# Designing a minibinder against NuoE

The target was NADH-quinone oxidoreductase subunit NuoE from Chloroflexota.

Target sequence: MGLRETYAAEIDALLARYAQPRSAVLALLYLAQDEYGHLTDAAVREVAELIGVPPTDVFEVAGFYSLLYRQPVGRWVLQVCDDVPCCFCGAEELISALQDTLGIRVDQTTADGMFTLQRVKCLADCNRAPLLQANLEYYGNLEPAKIGELLDTLRARAASGEALSVSGRFAGQ

Starting binder sequence: GYEAIRRDMEENLEEFAKSDRYSDELRREARRVLADADEAEDEEEEEIVVHRMERIFLLFMRELLQ

All structures and binding outcomes described here were predicted by computer, and none was measured at the bench.

## Round 1: N12H and I48A

The complex bearing N12H and I48A was predicted to be tighter than the starting one. On the binder's first helix, N12 had rested against target Y18. Histidine kept that contact and also reached target S23, hydrogen-bonding to its backbone. On the third helix, alanine at position 48 still touched target C122 but gave up A124. The added hydrogen bond was a plausible source of the gain, although neither substitution was tested alone. This design became the parent sequence.

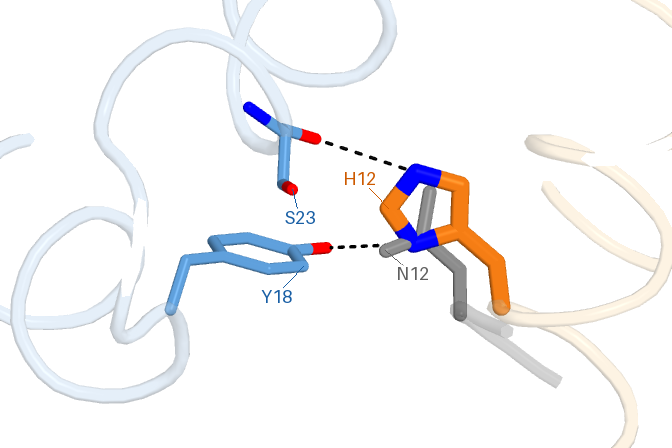
N12H beside target Y18 and S23, with the old side chain in gray, the new one in orange and target residues in blue. In every panel, a dashed line is a polar contact in that particular model; the description keeps to bonds found in a majority of the models.

## Round 2: H12N, D38A and M61L

Under H12N, D38A and M61L, predicted affinity fell. Asparagine at binder position 12 hydrogen-bonded to target Y18 but no longer reached S23. Position 38, on the second helix, had no lasting target contact either way, and L61 lay against target A27, Y30 and V166 just as methionine had. Losing S23 was therefore the likeliest cause. The parent sequence was kept.

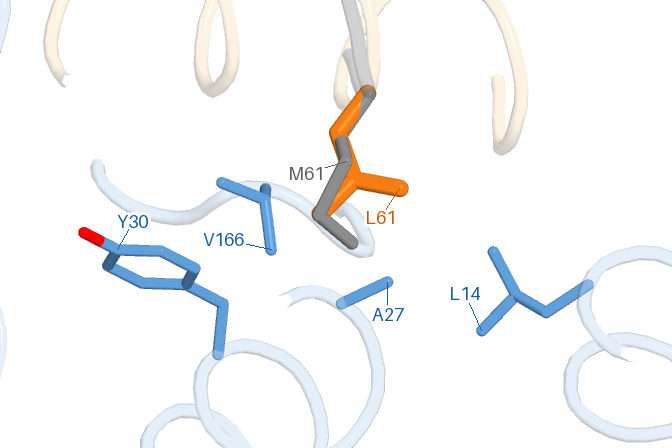
M61L with target L14, A27, Y30 and V166.

## Round 3: I5T, M9V and F57Y

For I5T, M9V and F57Y, the model indicated impaired binding. Binder I5 had covered target E60, V61, F64 and Y65, whereas threonine kept only V61 and a hydrogen bond to Y65. M9 had spanned target L26 and Y65, but the shorter valine merely grazed L26. Tyrosine at 57 lost the contact with target Y30. Binder D8 gained a hydrogen bond to target S23 while H12 lost its own. Reduced nonpolar coverage probably explained the decline, and the substitutions were dropped.

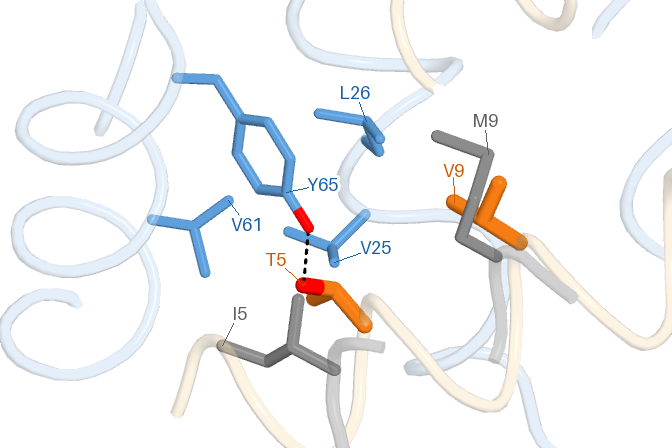
I5T and M9V near target V25, L26, V61 and Y65, with the old binder laid onto the new pose.

## Round 4: M9L and L58E

With M9L and L58E, computed binding deteriorated sharply, and the parent sequence stood. The model could not place this binder reliably, so its contacts were unknown. In the parent, L58 on the third helix sat among target Y30, L67, L136 and V166. Burying a carboxylate among such nonpolar groups is usually costly, which made L58E the stronger suspect.

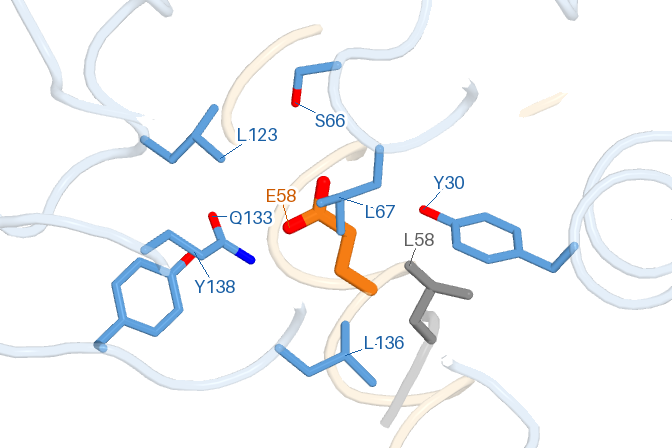
L58E with target Y30, S66, L67, L123, Q133, L136 and Y138.

## Round 5: M9L, H51P and L59M

Our model suggested that M9L, H51P and L59M greatly hindered recognition of the target. Binder H51 had hydrogen-bonded to target S66 and Q133 and leaned on L67 and L123. Proline touched only C122; it cannot make those side-chain bonds and tends to distort a helix. Leucine at 9 also lost target L26, and methionine at 59 lost target L136. All three were discarded.

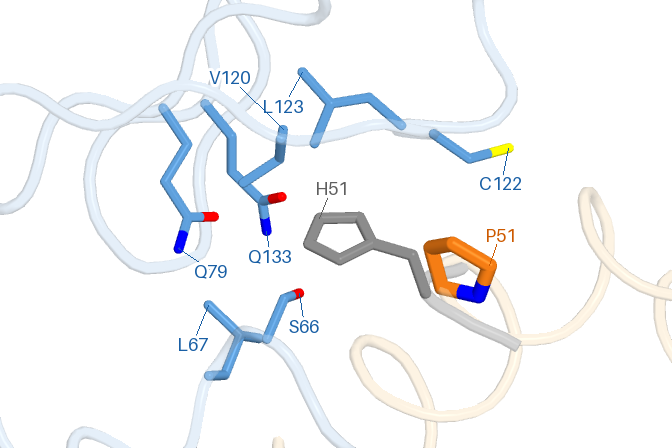
H51P with target S66, L67, Q79, V120, C122, L123 and Q133.

## Round 6: L58Y and L59E

The complex bearing L58Y and L59E was predicted to be much looser than the parent's. Tyrosine at 58 hydrogen-bonded to the backbone of target S165 but lost L67, and glutamate at 59 left target L136. Binder A48 and V50 also lost packing, suggesting that the third helix had shifted around the larger ring. New hydrogen bonds from binder H51 and R55 evidently did not compensate, and the parent sequence remained.

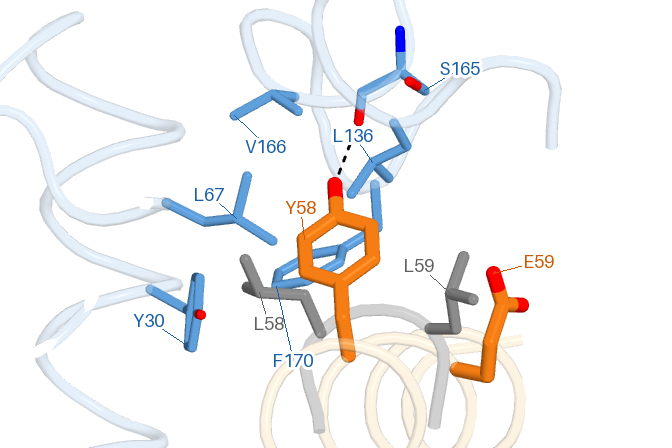
L58Y and L59E with target Y30, L67, L136, S165, V166 and F170.

## Round 7: Y22W, R55H and L58M

Under Y22W, R55H and L58M, modelled affinity dropped steeply. Tryptophan in the binder's loop settled against target R17, and H55 preserved arginine's contacts with target L136 and Y138. Methionine at 58, however, lost target L67, as tyrosine had, and the same packing by binder A48 and V50 disappeared. Leucine's branched shape may have mattered as well as its hydrophobicity, though these modest changes did not fully explain so large a fall. Nothing was carried forward.

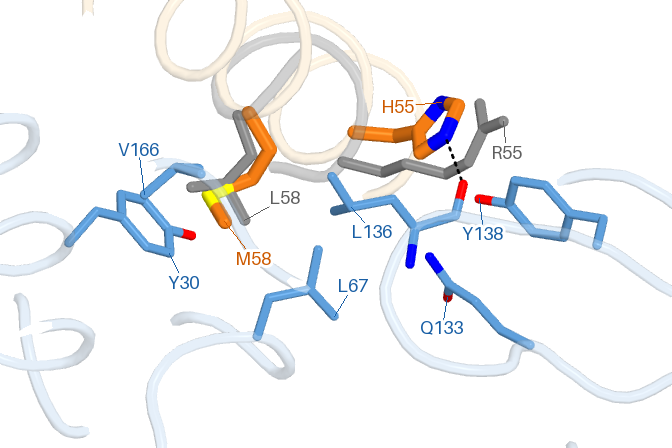
L58M and R55H with target Y30, L67, Q133, L136, Y138 and V166.

## Round 8: I5A, D42S and A48I

The prediction for I5A, D42S and A48I was weaker binding. Alanine at binder position 5 only brushed target Y65, leaving E60, V61 and F64 behind. Loop position 42 stayed clear of the target, while isoleucine at 48 regained target A124. As in round 3, a smaller residue at position 5 accompanied a decline, suggesting that this patch needed nonpolar bulk. The parent sequence was retained.

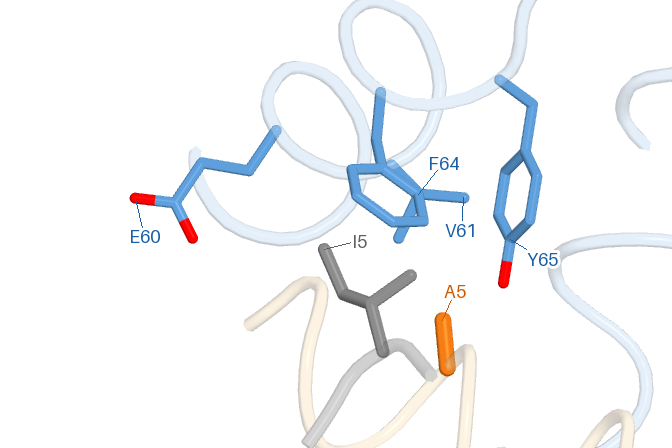
I5A with target E60, V61, F64 and Y65.

## Round 9: E54Q, L58D and L59M

With E54Q, L58D and L59M, predicted binding worsened greatly, and no dependable arrangement of the complex emerged. In the parent, binder E54 hydrogen-bonded to target Y30 and S66 and to the backbone of S66 and L67. Glutamine would trade one of its accepting oxygens for a donor group, while aspartate at 58 would put charge into a nonpolar site. Either could have been responsible, and the set was rejected.

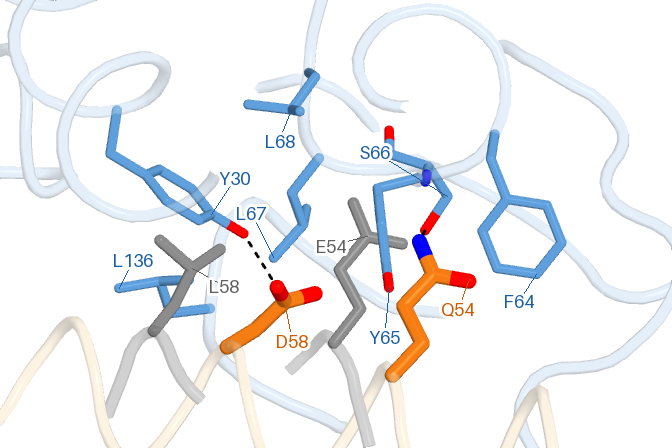
E54Q and L58D with target Y30, F64, Y65, S66, L67, L68 and L136.

## Round 10: A48R and M61S

Our model suggested that A48R and M61S strongly hindered recognition. Arginine at 48 formed a salt bridge with target D83 and still touched C122. Serine at 61, though, abandoned target A27, Y30 and V166 and made only a glancing contact with Y18. An exposed salt bridge often repays little of such lost hydrophobic packing, but the arginine might also have been harmful itself. The parent sequence stayed in place.

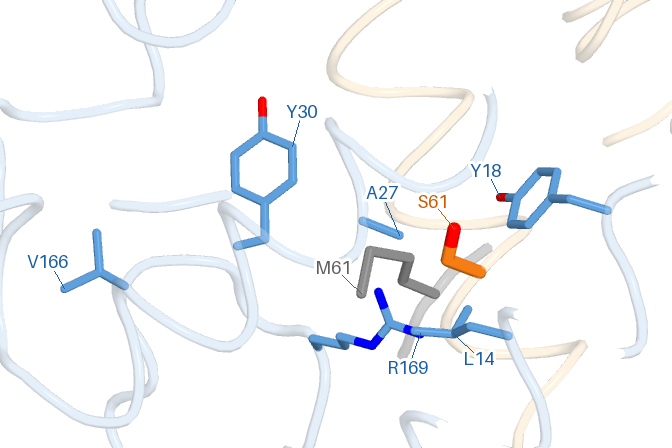
M61S with target L14, Y18, A27, Y30, V166 and R169.

## Round 11: G1I and A48R

The complex bearing G1I and A48R was expected to be far looser than the parent's. At the binder's N-terminus, isoleucine packed against target E60 in place of glycine's backbone hydrogen bond, and binder I5 lost its contact with E60. R48 touched target C122 without bridging to D83. These contacts did not explain the size of the loss, although its recurrence with A48R hinted that a long, charged residue suited that site poorly. Neither substitution was kept.

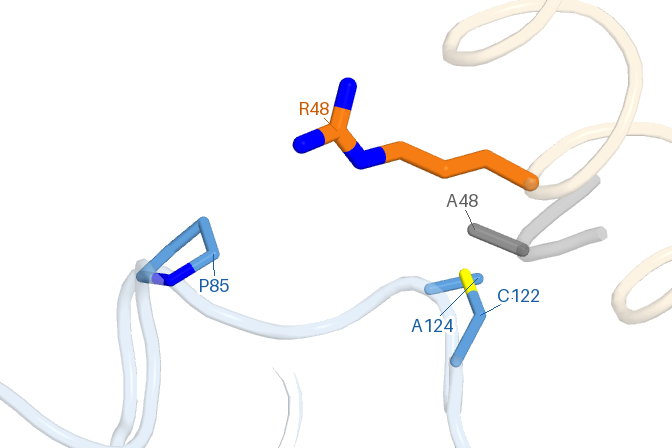
A48R with target P85, C122 and A124.

## Round 12: G1T, R21W and H51L

Under G1T, R21W and H51L, computed affinity declined. Threonine preserved the backbone hydrogen bond to target E60, and tryptophan in the binder's loop gained a contact with target R17. Leucine at 51 fitted against target L67, V120 and L123 but could not hydrogen-bond to S66 or Q133. Together with the proline variant, this suggested that the site called for polar bonding as well as packing. The parent sequence was unchanged.

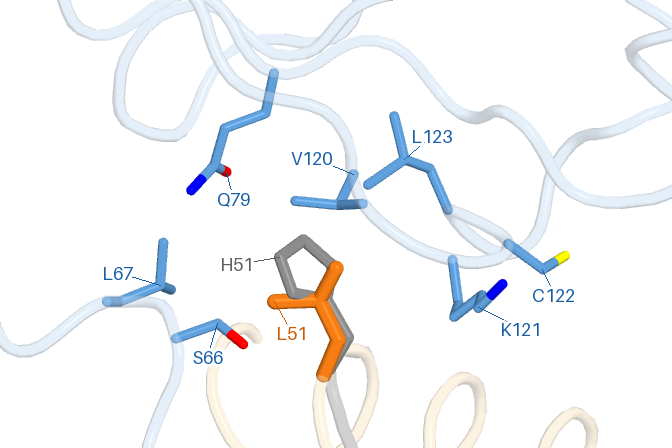
H51L with target S66, L67, Q79, V120, K121, C122 and L123.

## Round 13: F57M, L58K and L65I

For F57M, L58K and L65I, the model indicated severely impaired binding, with the binder docked differently. Binder F57 had covered target L26, A27 and Y30, but methionine scarcely reached L26. Lysine at 58 left the nonpolar site to hydrogen-bond with target S66 and the backbone of C122. Binder position 65 moved from target E10, L14 and S167 to L136. The hydrophobic face of the third helix had apparently lost its hold, and the design was set aside.

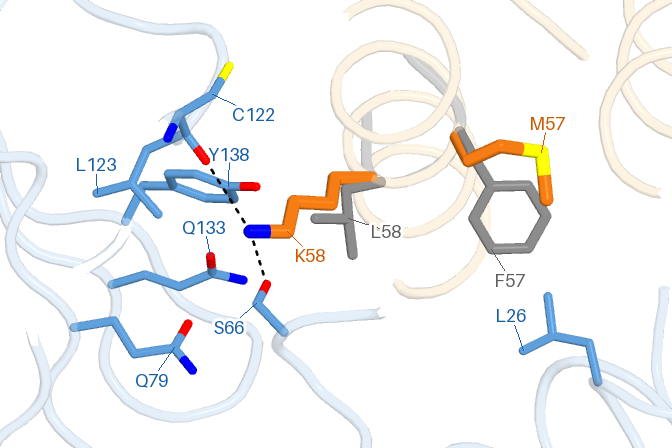
L58K and F57M near target L26, S66, Q79, C122, L123, Q133 and Y138, with the old binder laid onto the new pose.

## Round 14: S19E, V49I and M61L

With S19E, V49I and M61L, predicted binding improved over the parent. S19, in the loop after the binder's first helix, had made no lasting target contact, whereas glutamate formed a salt bridge with target R17. Position 49 stayed off the interface, and L61 retained target A27, Y30 and V166. The salt bridge was the most visible explanation, though it was not isolated. The result also suggested that M61L had not caused the decline in round 2. This design became the parent sequence.

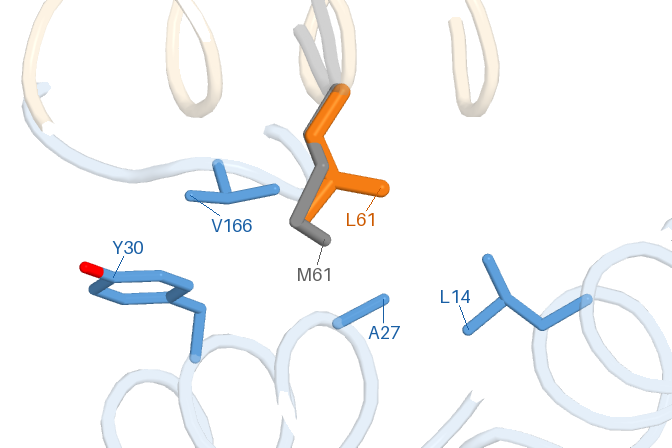
M61L beside target L14, A27, Y30 and V166.

## Round 15: E54L and R55L

Our model suggested that E54L and R55L badly hindered recognition. In the new parent, E54 hydrogen-bonded to target Y30, S66 and the backbone from S66 to L68. Leucine packed against target L26, Y30, Y65 and L67 but made none of those bonds. Leucine at 55 lost target Y138 and the hydrogen bond to the L136 backbone. Covering polar groups without supplying partners was probably costly, and both substitutions were dropped.

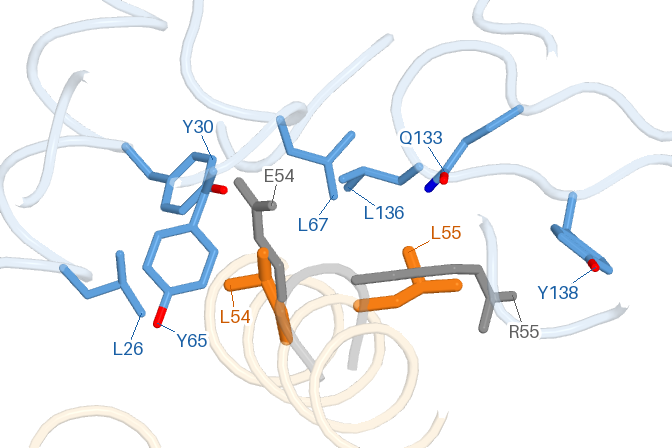
E54L and R55L with target L26, Y30, Y65, L67, Q133, L136 and Y138.

## Round 16: E54I and L61I

The complex bearing E54I and L61I was predicted to be much looser than the parent's. Isoleucine at 54 touched only target L26 and Y65, again without glutamate's hydrogen bonds. Isoleucine at 61 kept target A27 but exchanged Y30 and V166 for L14, so even an isomer of leucine packed differently. Binder I5 lost contacts too, hinting at a wider shift. The parent sequence held.

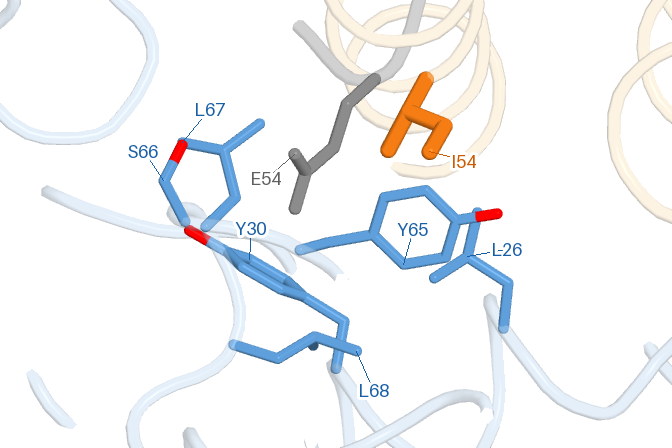
E54I with target L26, Y30, Y65, S66, L67 and L68.

## Round 17: V50M and E54L

Under V50M and E54L, predicted affinity fell steeply. Methionine at 50 lay against target F64 and Y65 just as valine had. Leucine at 54 again lacked the hydrogen bonds, and binder I5 and M9 lost part of their packing. With position 50 keeping its contacts and R55 left in place, this round pointed most directly to the importance of E54. Neither substitution was adopted.

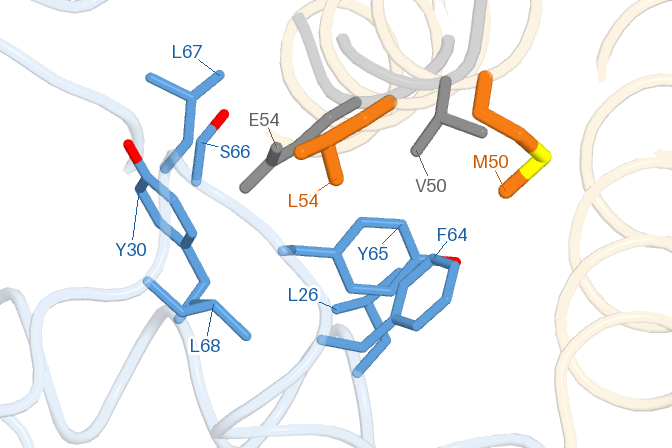
E54L and V50M with target L26, Y30, F64, Y65, S66, L67 and L68.

## The best design

The design from round 14 was the best overall. It carried N12H, S19E, I48A, V49I and M61L, had a confidently modelled interface, and was predicted to bind far better than the starting binder.

Final binder sequence: GYEAIRRDMEEHLEEFAKEDRYSDELRREARRVLADADEAEDEEEEEAIVHRMERIFLLFLRELLQ

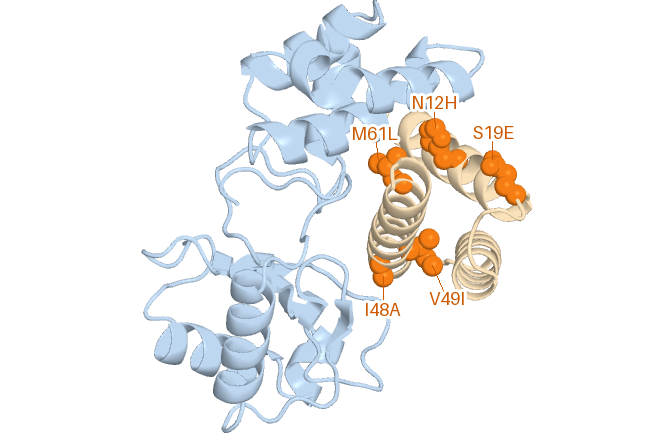
The whole final complex, with the target in pale blue, the binder in pale orange and the side chains that differ from the start as orange spheres.

## What the target wanted from a binder

Because substitutions always came in groups, these preferences were inferences. On the binder's third helix, the predictions favored a polar center: glutamate at 54 to hydrogen-bond with target Y30 and the S66–L68 loop, histidine at 51 for target S66 and Q133, and arginine at 55 beside target L136 and Y138. Next to it they favored a closely fitted nonpolar face, with F57 over target L26, A27 and Y30, L58 among target Y30, L67, L136 and V166, L59 against target L136, and leucine or methionine at 61.

On the first helix, the predictions favored I5 and M9 to cover the target patch around L26, V61, F64 and Y65, and histidine at 12 to reach target S23. At the edges, they favored glutamate at 19 opposite target R17 and a small residue at 48 against target C122.

They argued against shrinking binder positions 5, 9 or 61, placing arginine at 48, or removing the hydrogen-bonding groups at 51. Above all, every design that replaced E54 or L58 was predicted to bind far worse, even when the replacement looked conservative.